# Editing an antibody against an antibiotic biosynthesis monooxygenase

The starting design is an antibody Fv whose VH and VL chains sit against a mostly helical patch of an antibiotic biosynthesis monooxygenase from the Bacteroidota/Chlorobiota group. All structures and outcomes here are computed predictions, unverified by experiment.

Target, possibly a single domain: MPKPLIRIVTMTFRPECAAAFVQLFDSVSDRIRRSPGCRHLTLLRDVDHPARFTTYSVWDSQDHLDDYRATTLFETTWKETKSMFAEPPVATSYVVERSDGAITSNQPLAGT

Starting design: VH: EVQLVESGGGLIQPGGSLRLSCAASGFTFSKYSMSWVRQAPGKGLEWVSVILATGITDYADSVKGRFTISRDNSKNTLYLQMSSLRAEDTAVYYCAREKKFRFDYWGQGTMVTVSS VL: DIQMTQSPFTLSASVGDRVTITCRASQSVDYLLNWYQQKPGKAPKLLIYAAKNLQSGVPSRFSGSESGTDFTLTISSLQPEDFATYYCQQDFGSPSTFGQGTKVEIK

Predicted starting complex, target first:
């Protein structure tokens, strides 16, 4: 059953680190997006908390996400990222149960 | 063949300063993140600080502002500069190598005792 | 901080027993959970990494498993050299945190 996996990671940074995190994301996002099985990658900023960010990513399967997490790219990126946290991160995986709109699409976005 | 050897521990009065060293061999030191982990007598393990291969550092809240981790890649040596020492800093201090989010090699530790 | 709660704190067992030690994380740690063995006067030794992977050189009687935020270290048939203290550790968040430890003693 090839239902894609939606991966949500919410990270709260020390305020002085927020810009540095966005720069880090920009420096690696293309390489993450090109990982085998990665369909989508978006960085969201909390409207009420300017140093809180969420990555929204879509993967072909749990195995593809696990393979990415075993890479040097993930290791170096996450180690740097977590050194900037103000609060522990929260990560959760989902499959789509119901969809009524484009944002919950399991298809790649144009231009990614 | 990987070896980590800590040194520099001892008895120090509260408010004092001490520098720990960890000599590394048997691997390409500059490619690994390194951590200090401590264990108070009869107690569990507590992570203290990390220095990434990139030079980025992080600290436990209990030591932030008082301890400084550093490395000298030309000497394959990790350091922990401790200042404003307190009784609760009394512990065995281990040097640990990080590999993919785990501590795969540890030194045997050096004892720091903070007592008046 | 992500709290790691181990149980039991102390466990008495005989050689040959199946031993189970549990560790509960206060939130998801995303497989970044390790198990260490420590004998008196010695440094910790890595046993299991990423919840269930056996470190090179560790006997196959050791295994790890995960269900949600609950993690288990199992020793399928306890050997004399397995009497030690066991710690879980997460490295998903910062700071990295350890459980309080489980001492496995001879019955």
């Amino acid at each position: 059953m090839p239902k894609p996996l939606i991966r949500i990671v919410t990270m709260t940074f020390r305020p002085e680190c927020a810009a540095a995190f966005v720069q880090l994301f920009d420096s690696v996002s293309d390489r993450i997006r090109r990982s085998p099985g990665c369909r989508h990658l978006t960085l969201l900023r909390d409207v009420d908390h300017p140093a809180r960010f969420t990555t929204y990513s879509v993967w072909d399967s749990q195995d593809h996400l696990d393979d990415y997490r075993a890479t040097t790219l993930f290791e170096t990126t996450w180690k740097e990222t977590k050194s900037m946290f103000a609060e522990p991160p929260v990560a959760t995986s989902y499959v789509v149960e119901r969809s009524d709109g484009a944002i919950t699409s399991n298809q790649p976005l144009a231009g990614t | 063949e990987v070896q980590l050897v800590e040194s520099g521990g001892g008895l120090i009065q509260p408010g004092g300063s001490l520098r720990l060293s960890c000599a590394a061999s048997g691997f390409t030191f500059s490619k690994y993140s390194m951590s200090w982990v401590r264990q108070a007598p009869g107690k569990g393990l507590e992570w203290v600080s990390v220095i990434l291969a990139t030079g980025i550092t992080d600290y436990a809240d209990s030591v932030k502002g008082r301890f400084t981790i550093s490395r000298d890649n030309s000497k394959n040596t990790l350091y922990l500069q401790m200042s404003s020492l307190r009784a609760e800093d009394t512990a065995v201090y281990y040097c640990a190598r990080e590999k993919k989010f785990r501590f795969d090699y540890w030194g045997q530790g050096t004892m720091v005792t903070v007592s008046s | 901080d992500i709290q790691m709660t181990q149980s039991p704190f102390t466990l008495s067992a005989s050689v040959g027993d199946r031993v189970t030690i549990t560790c509960r994380a206060s939130q998801s740690v995303d497989y970044l959970l390790n198990w260490y063995q420590q004998k008196p006067g010695k440094a910790p030794k890595l046993l299991i990494y990423a919840a269930k992977n056996l470190q090179s050189g560790v006997p196959s009687r050791f295994s790890g498993s995960e269900s949600g935020t609950d993690f288990t270290l199992t020793i399928s048939s306890l050997q004399p050299e397995d009497f030690a203290t066991y710690y879980c550790q997460q490295d998903f968040g910062s700071p990295s945190t350890f459980g309080q430890g489980t001492k496995v003693e001879i019955k």

Numbering is sequential along each chain. Binder residues are marked VH or VL, and unmarked residues belong to the target.

VH Phe101 lies against Phe74, Glu75, Trp78 and Lys79, while VL Phe92 meets Trp78, Pro89 and Ala91. Salt bridges join VL Asp30 to Arg7 and Arg69, VL Asp91 to Lys79 and Lys82, and VH Glu98 to Lys79. CDR-H2 covers Lys79, Glu80 and Ser83.

Each variant is built on and compared with the template, meaning the best design so far.

## VL Leu32→Phe

Problem: Someone claims that VL Leu32→Phe binds better than the template. Agree or disagree?

Solution: Agree, it is predicted to bind better. In CDR-L1, leucine only grazes Trp78, whereas phenylalanine rests against Phe74. Contact between the hydrophobic rings probably outweighs the accompanying loss of contact between VH Leu52 and Glu80. This variant becomes the template.

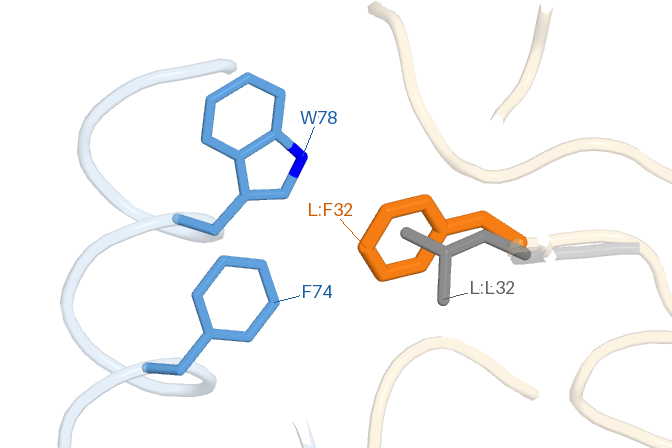
VL Leu32→Phe near Phe74 and Trp78, with the old side chain gray, the new one orange and target residues blue. Throughout, dashed lines are the polar contacts of just the one model drawn; the description keeps to bonds found in a majority of the models.

## VL Phe32→Tyr

Problem: Is VL Phe32→Tyr better, worse or the same for binding?

Solution: Far worse, by prediction. Phenylalanine lies against Phe74, but with tyrosine the complex has no reliable modelled arrangement. The added hydroxyl may lack room or a hydrogen-bond partner in these hydrophobic surroundings. The template keeps phenylalanine.

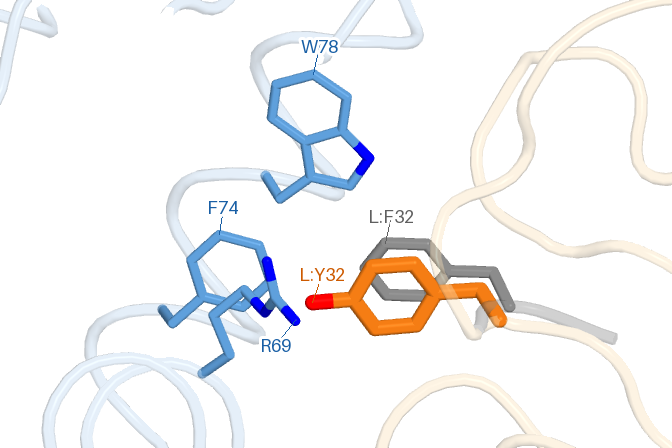
VL Phe32→Tyr beside Arg69, Phe74 and Trp78.

## VH Leu52→Arg + VL Gln27→Val

Problem: Is VH Leu52→Arg + VL Gln27→Val harmful or helpful to the complex?

Solution: Very harmful, the prediction says. In the template, VH Leu52 touches Lys79 and VL Gln27 hydrogen-bonds to the Pro89 backbone. The variant cannot be placed with confidence. Arginine might repel Lys79, and valine's side chain cannot hydrogen-bond, so either edit could be responsible. Both are dropped.

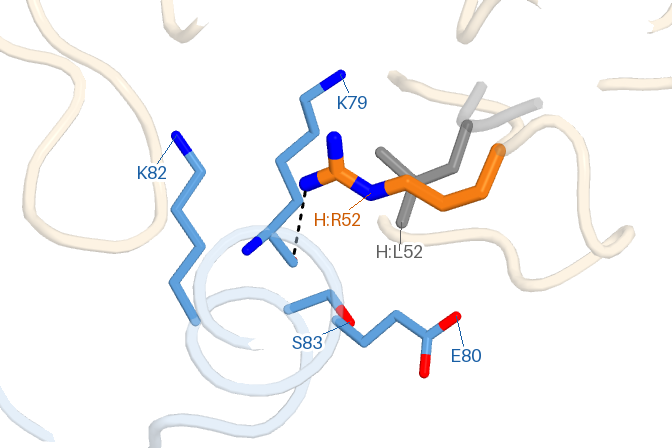
VH Leu52→Arg near Lys79, Glu80, Lys82 and Ser83.

## VL Phe92→Val

Problem: Which direction does binding move with VL Phe92→Val?

Solution: Predicted binding moves sharply downward. This CDR-L3 phenylalanine touches Trp78, Pro89 and Ala91, and its backbone hydrogen-bonds to Trp78. Valine yields no trustworthy complex. Short and branched close to the backbone, it may fail to span this hydrophobic surface. The template stands.

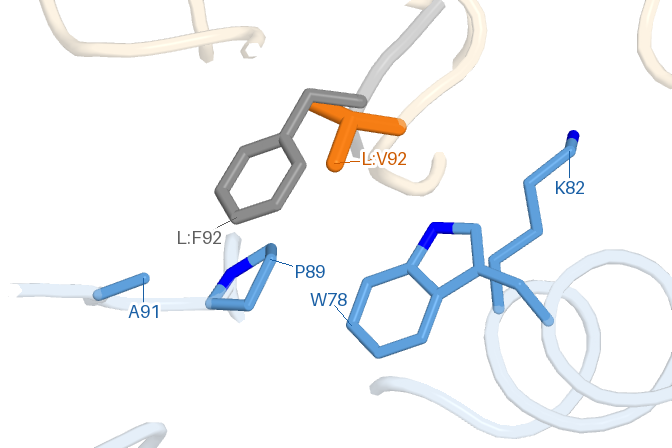
VL Phe92→Val among Trp78, Pro89 and Ala91.

## VH Leu52→Tyr

Problem: Is VH Leu52→Tyr predicted to bind more strongly?

Solution: No, it is expected to bind more weakly. Tyrosine retains leucine's contact with Lys79 and adds a hydrogen bond to that residue's backbone, so the contacts don't explain the decline. Perhaps this part of CDR-H2 accommodates larger side chains poorly. Leucine stays.

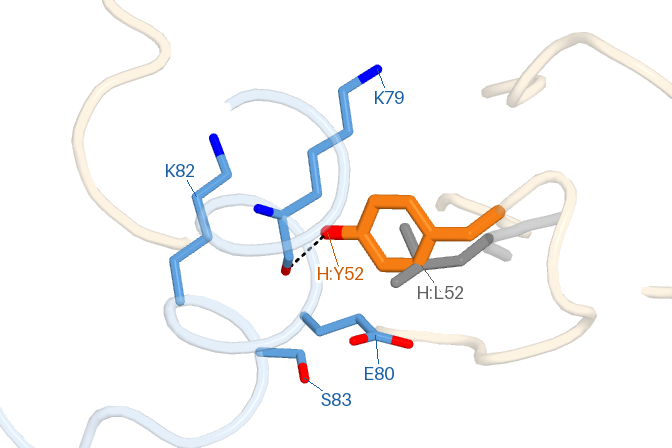
VH Leu52→Tyr beside Lys79, Glu80, Lys82 and Ser83.

## VL Gly93→Ser

Problem: What is your verdict on VL Gly93→Ser: a help, a hindrance or neither?

Solution: A help to predicted binding. In the template, this CDR-L3 glycine only brushes Lys82 and Pro89, while serine settles against Pro88 and Pro89. A small side chain plausibly fills the gap beside these prolines and may also steady the loop. The edit is carried forward.

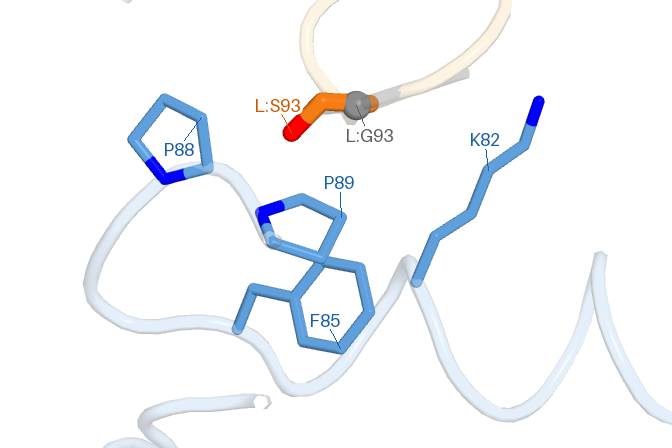
VL Gly93→Ser near Lys82, Phe85, Pro88 and Pro89.

## VH Phe101→Tyr + VL Asp30→Ser

Problem: Suppose VH Phe101→Tyr + VL Asp30→Ser is claimed to improve binding. Agree or disagree?

Solution: Disagree; predicted binding is far worse. In the template, VH Phe101 nestles among Phe74, Glu75, Trp78 and Lys79, and VL Asp30 pairs with Arg7 and Arg69. The variant has no dependable placement. Burying a hydroxyl or removing the negative charge could each be costly, and this pairing cannot separate them. Neither edit is kept.

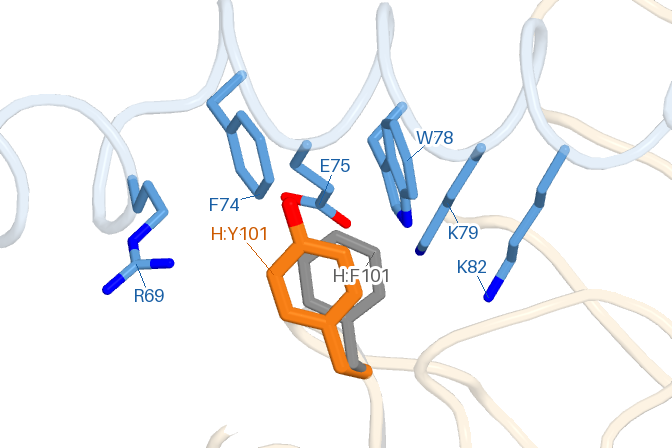
VH Phe101→Tyr laid onto the template's pose, near Phe74, Glu75, Trp78 and Lys79.

## VL Ser94→Ala

Problem: Can you tell whether VL Ser94→Ala binds better, worse or the same?

Solution: Worse, as modelled. This CDR-L3 serine rests against Lys82, which alanine scarcely reaches. The salt bridge from VH Glu98 to Lys79, which has lapsed in the template, returns but evidently does not compensate. Lys82 may prefer a polar neighbor long enough to touch it. Serine remains.

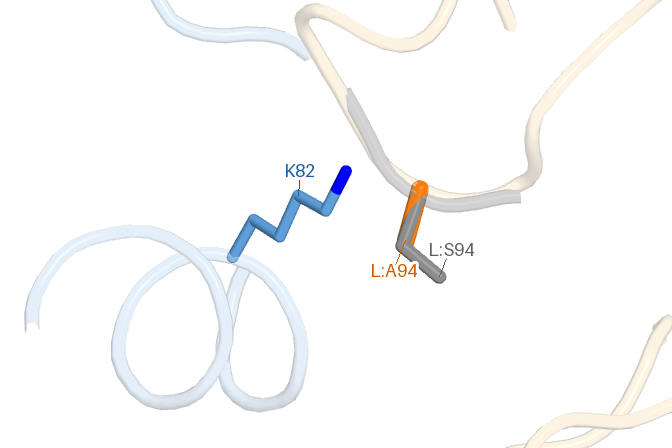
VL Ser94→Ala beside Lys82.

## VH Phe101→Arg

Problem: Does VH Phe101→Arg harm or help the complex?

Solution: It is predicted to do great harm. The CDR-H3 ring lies against Phe74, Glu75, Trp78 and Lys79, and arginine leaves the binder without a convincing position. Despite the nearby Glu75, a positive charge probably fits badly beside Lys79 and the aromatic rings. The site seems to want a nonpolar group, and the template is unchanged.

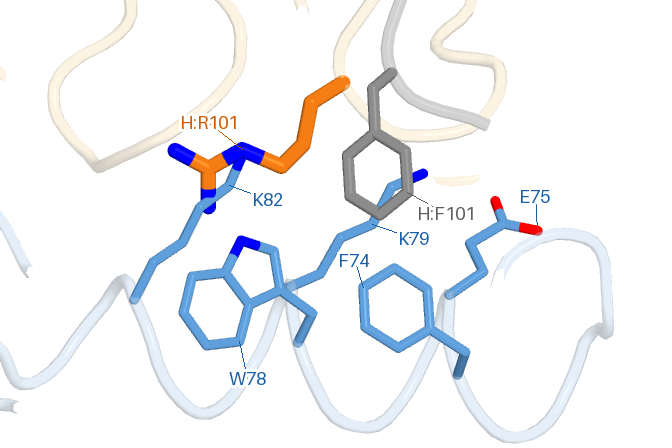
VH Phe101→Arg laid onto the template's pose, among Phe74, Glu75, Trp78, Lys79 and Lys82.

## VH Ile56→Thr + VL Phe32→Leu

Problem: Which way does binding go with VH Ile56→Thr + VL Phe32→Leu?

Solution: Strongly upward, in the prediction. In CDR-H2, threonine keeps isoleucine's contact with Glu80 and adds a hydrogen bond, and neighboring VH Thr54 gains one to Glu80 too. Hydroxyls are natural partners for a carboxylate. The restored VL Leu32 gives up Phe74 and just skims Arg69.

Elsewhere, VL Asp30 gains a backbone hydrogen bond to Arg69, and VH Glu98 goes from simply touching Lys79 to forming a salt bridge. Although phenylalanine helped earlier at VL 32, neither edit is tested alone on this template, so the gain belongs to the pair. Both are carried forward.

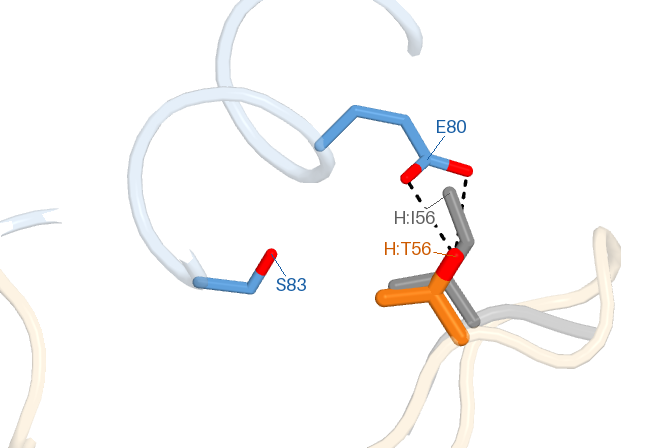
VH Ile56→Thr near Glu80 and Ser83.

## VL Ser94→Gln

Problem: Is VL Ser94→Gln expected to bind more strongly?

Solution: No, predicted binding is comparable. Glutamine leans on Lys82 as serine does. Together with the alanine result, this suggests that a polar side chain reaching Lys82 is sufficient and that extra length adds little. The template keeps serine.

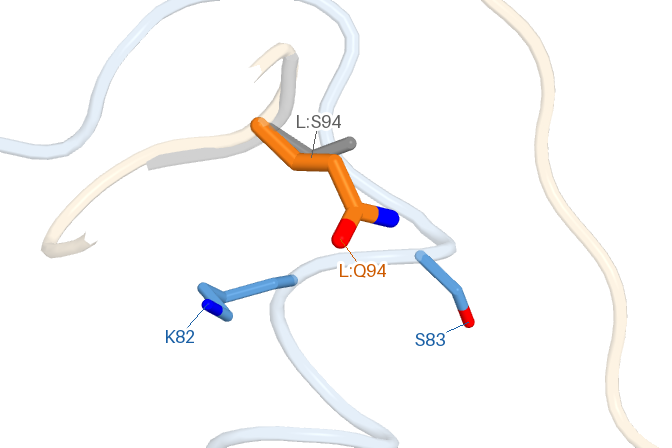
VL Ser94→Gln beside Lys82 and Ser83.

## VL Asp30→Pro

Problem: Would you call VL Asp30→Pro a help, a hindrance or neither?

Solution: A severe hindrance to modelled binding. Aspartate forms salt bridges with Arg7 and Arg69 and a backbone hydrogen bond to Arg69. With proline, no credible complex emerges. Like the earlier serine, it removes the charge facing the arginines, and its ring may also distort CDR-L1. Aspartate stays.

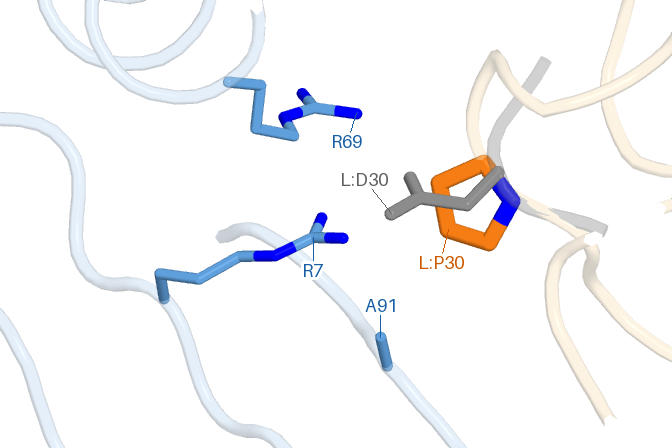
VL Asp30→Pro near Arg7, Arg69 and Ala91.

## VH Asp58→Asn

Problem: The claim is that VH Asp58→Asn outperforms the template. Agree or disagree?

Solution: Agree, it is computed to bind better. Both side chains lie against Ser83 from CDR-H2, so the contacts offer no explanation. One possibility is that a neutral amide is easier to shield from water than a charged carboxylate. This variant becomes the template.

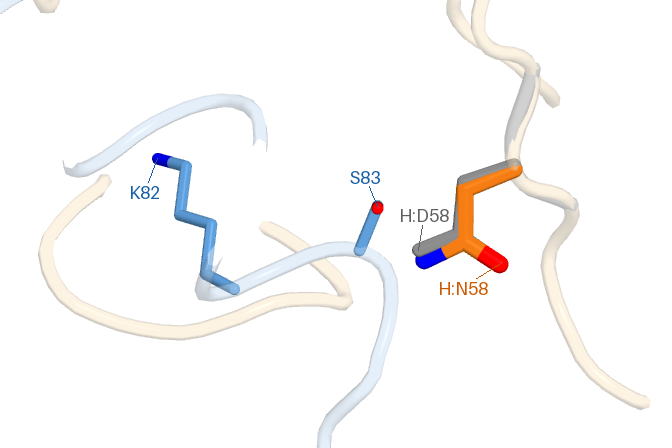
VH Asp58→Asn beside Lys82 and Ser83.

## VL Phe92→Leu

Problem: Does VL Phe92→Leu leave binding better, worse or the same?

Solution: About the same, by prediction. Leucine preserves the contacts with Trp78 and Pro89 and the backbone hydrogen bond to Trp78, while VL Gln27 picks up contact with Pro88. Given the valine result, hydrophobic reach seems to matter more here than an aromatic ring. The template retains phenylalanine.

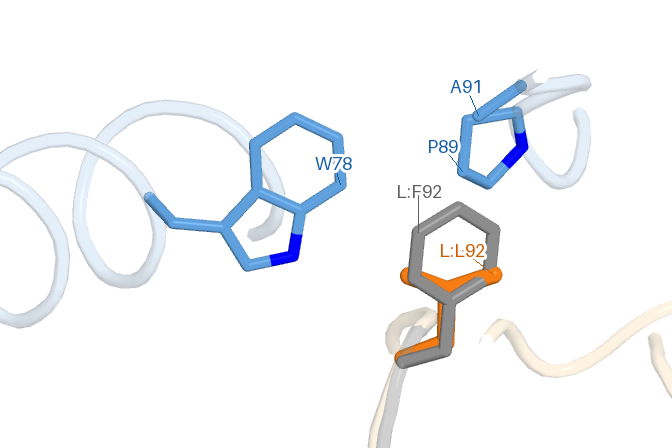
VL Phe92→Leu among Trp78, Pro89 and Ala91.

## VL Ser93→Gln

Problem: Is VL Ser93→Gln helpful or harmful to the complex?

Solution: Very harmful, as predicted by the model. Serine fits against Pro88, whereas the glutamine variant cannot be positioned reliably. The space that favored serine over glycine is probably too tight for a long side chain. Serine is kept.

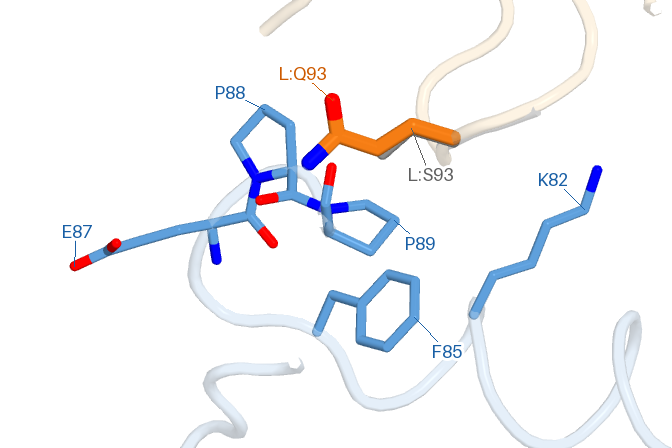
VL Ser93→Gln laid onto the template's pose, near Phe85, Glu87, Pro88 and Pro89.

## The resulting design

Best design overall: VH: EVQLVESGGGLIQPGGSLRLSCAASGFTFSKYSMSWVRQAPGKGLEWVSVILATGTTNYADSVKGRFTISRDNSKNTLYLQMSSLRAEDTAVYYCAREKKFRFDYWGQGTMVTVSS VL: DIQMTQSPFTLSASVGDRVTITCRASQSVDYLLNWYQQKPGKAPKLLIYAAKNLQSGVPSRFSGSESGTDFTLTISSLQPEDFATYYCQQDFSSPSTFGQGTKVEIK

It carries VH Ile56→Thr + VH Asp58→Asn + VL Gly93→Ser, with VL 32 back at its original leucine. Its interface is modelled with confidence, and it is predicted to bind far better than the starting design.

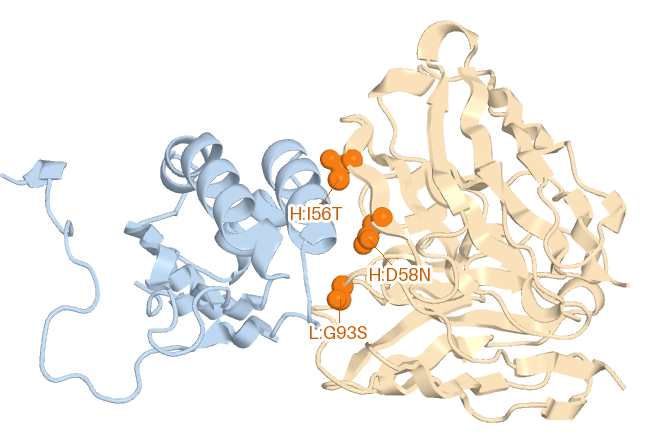
The whole final complex, with the target pale blue, the binder pale orange and side chains that differ from the start as orange spheres.

## What this target wants

The predictions favor a hydrophobic center around Trp78, with phenylalanine at VH 101 and phenylalanine or leucine at VL 92. Around that center, they favor aspartate at VL 30 facing Arg7 and Arg69. The best design also pairs VL Asp91 with Lys82 and VH Glu98 with Lys79, though neither binder residue is varied.

In CDR-H2, the preferred arrangement has VH Leu52 against Lys79, VH Thr54 and Thr56 offering hydroxyls to Glu80, and neutral VH Asn58 beside Ser83. In CDR-L3, it has a small serine at VL 93 against Pro88 and serine or glutamine at VL 94 against Lys82. VL 32 is less settled: phenylalanine helps on its own early on, yet the best design has leucine.

The predictions argue against tyrosine at VL 32 or VH 52, arginine at VH 101, proline at VL 30, valine at VL 92, glutamine at VL 93 and alanine at VL 94.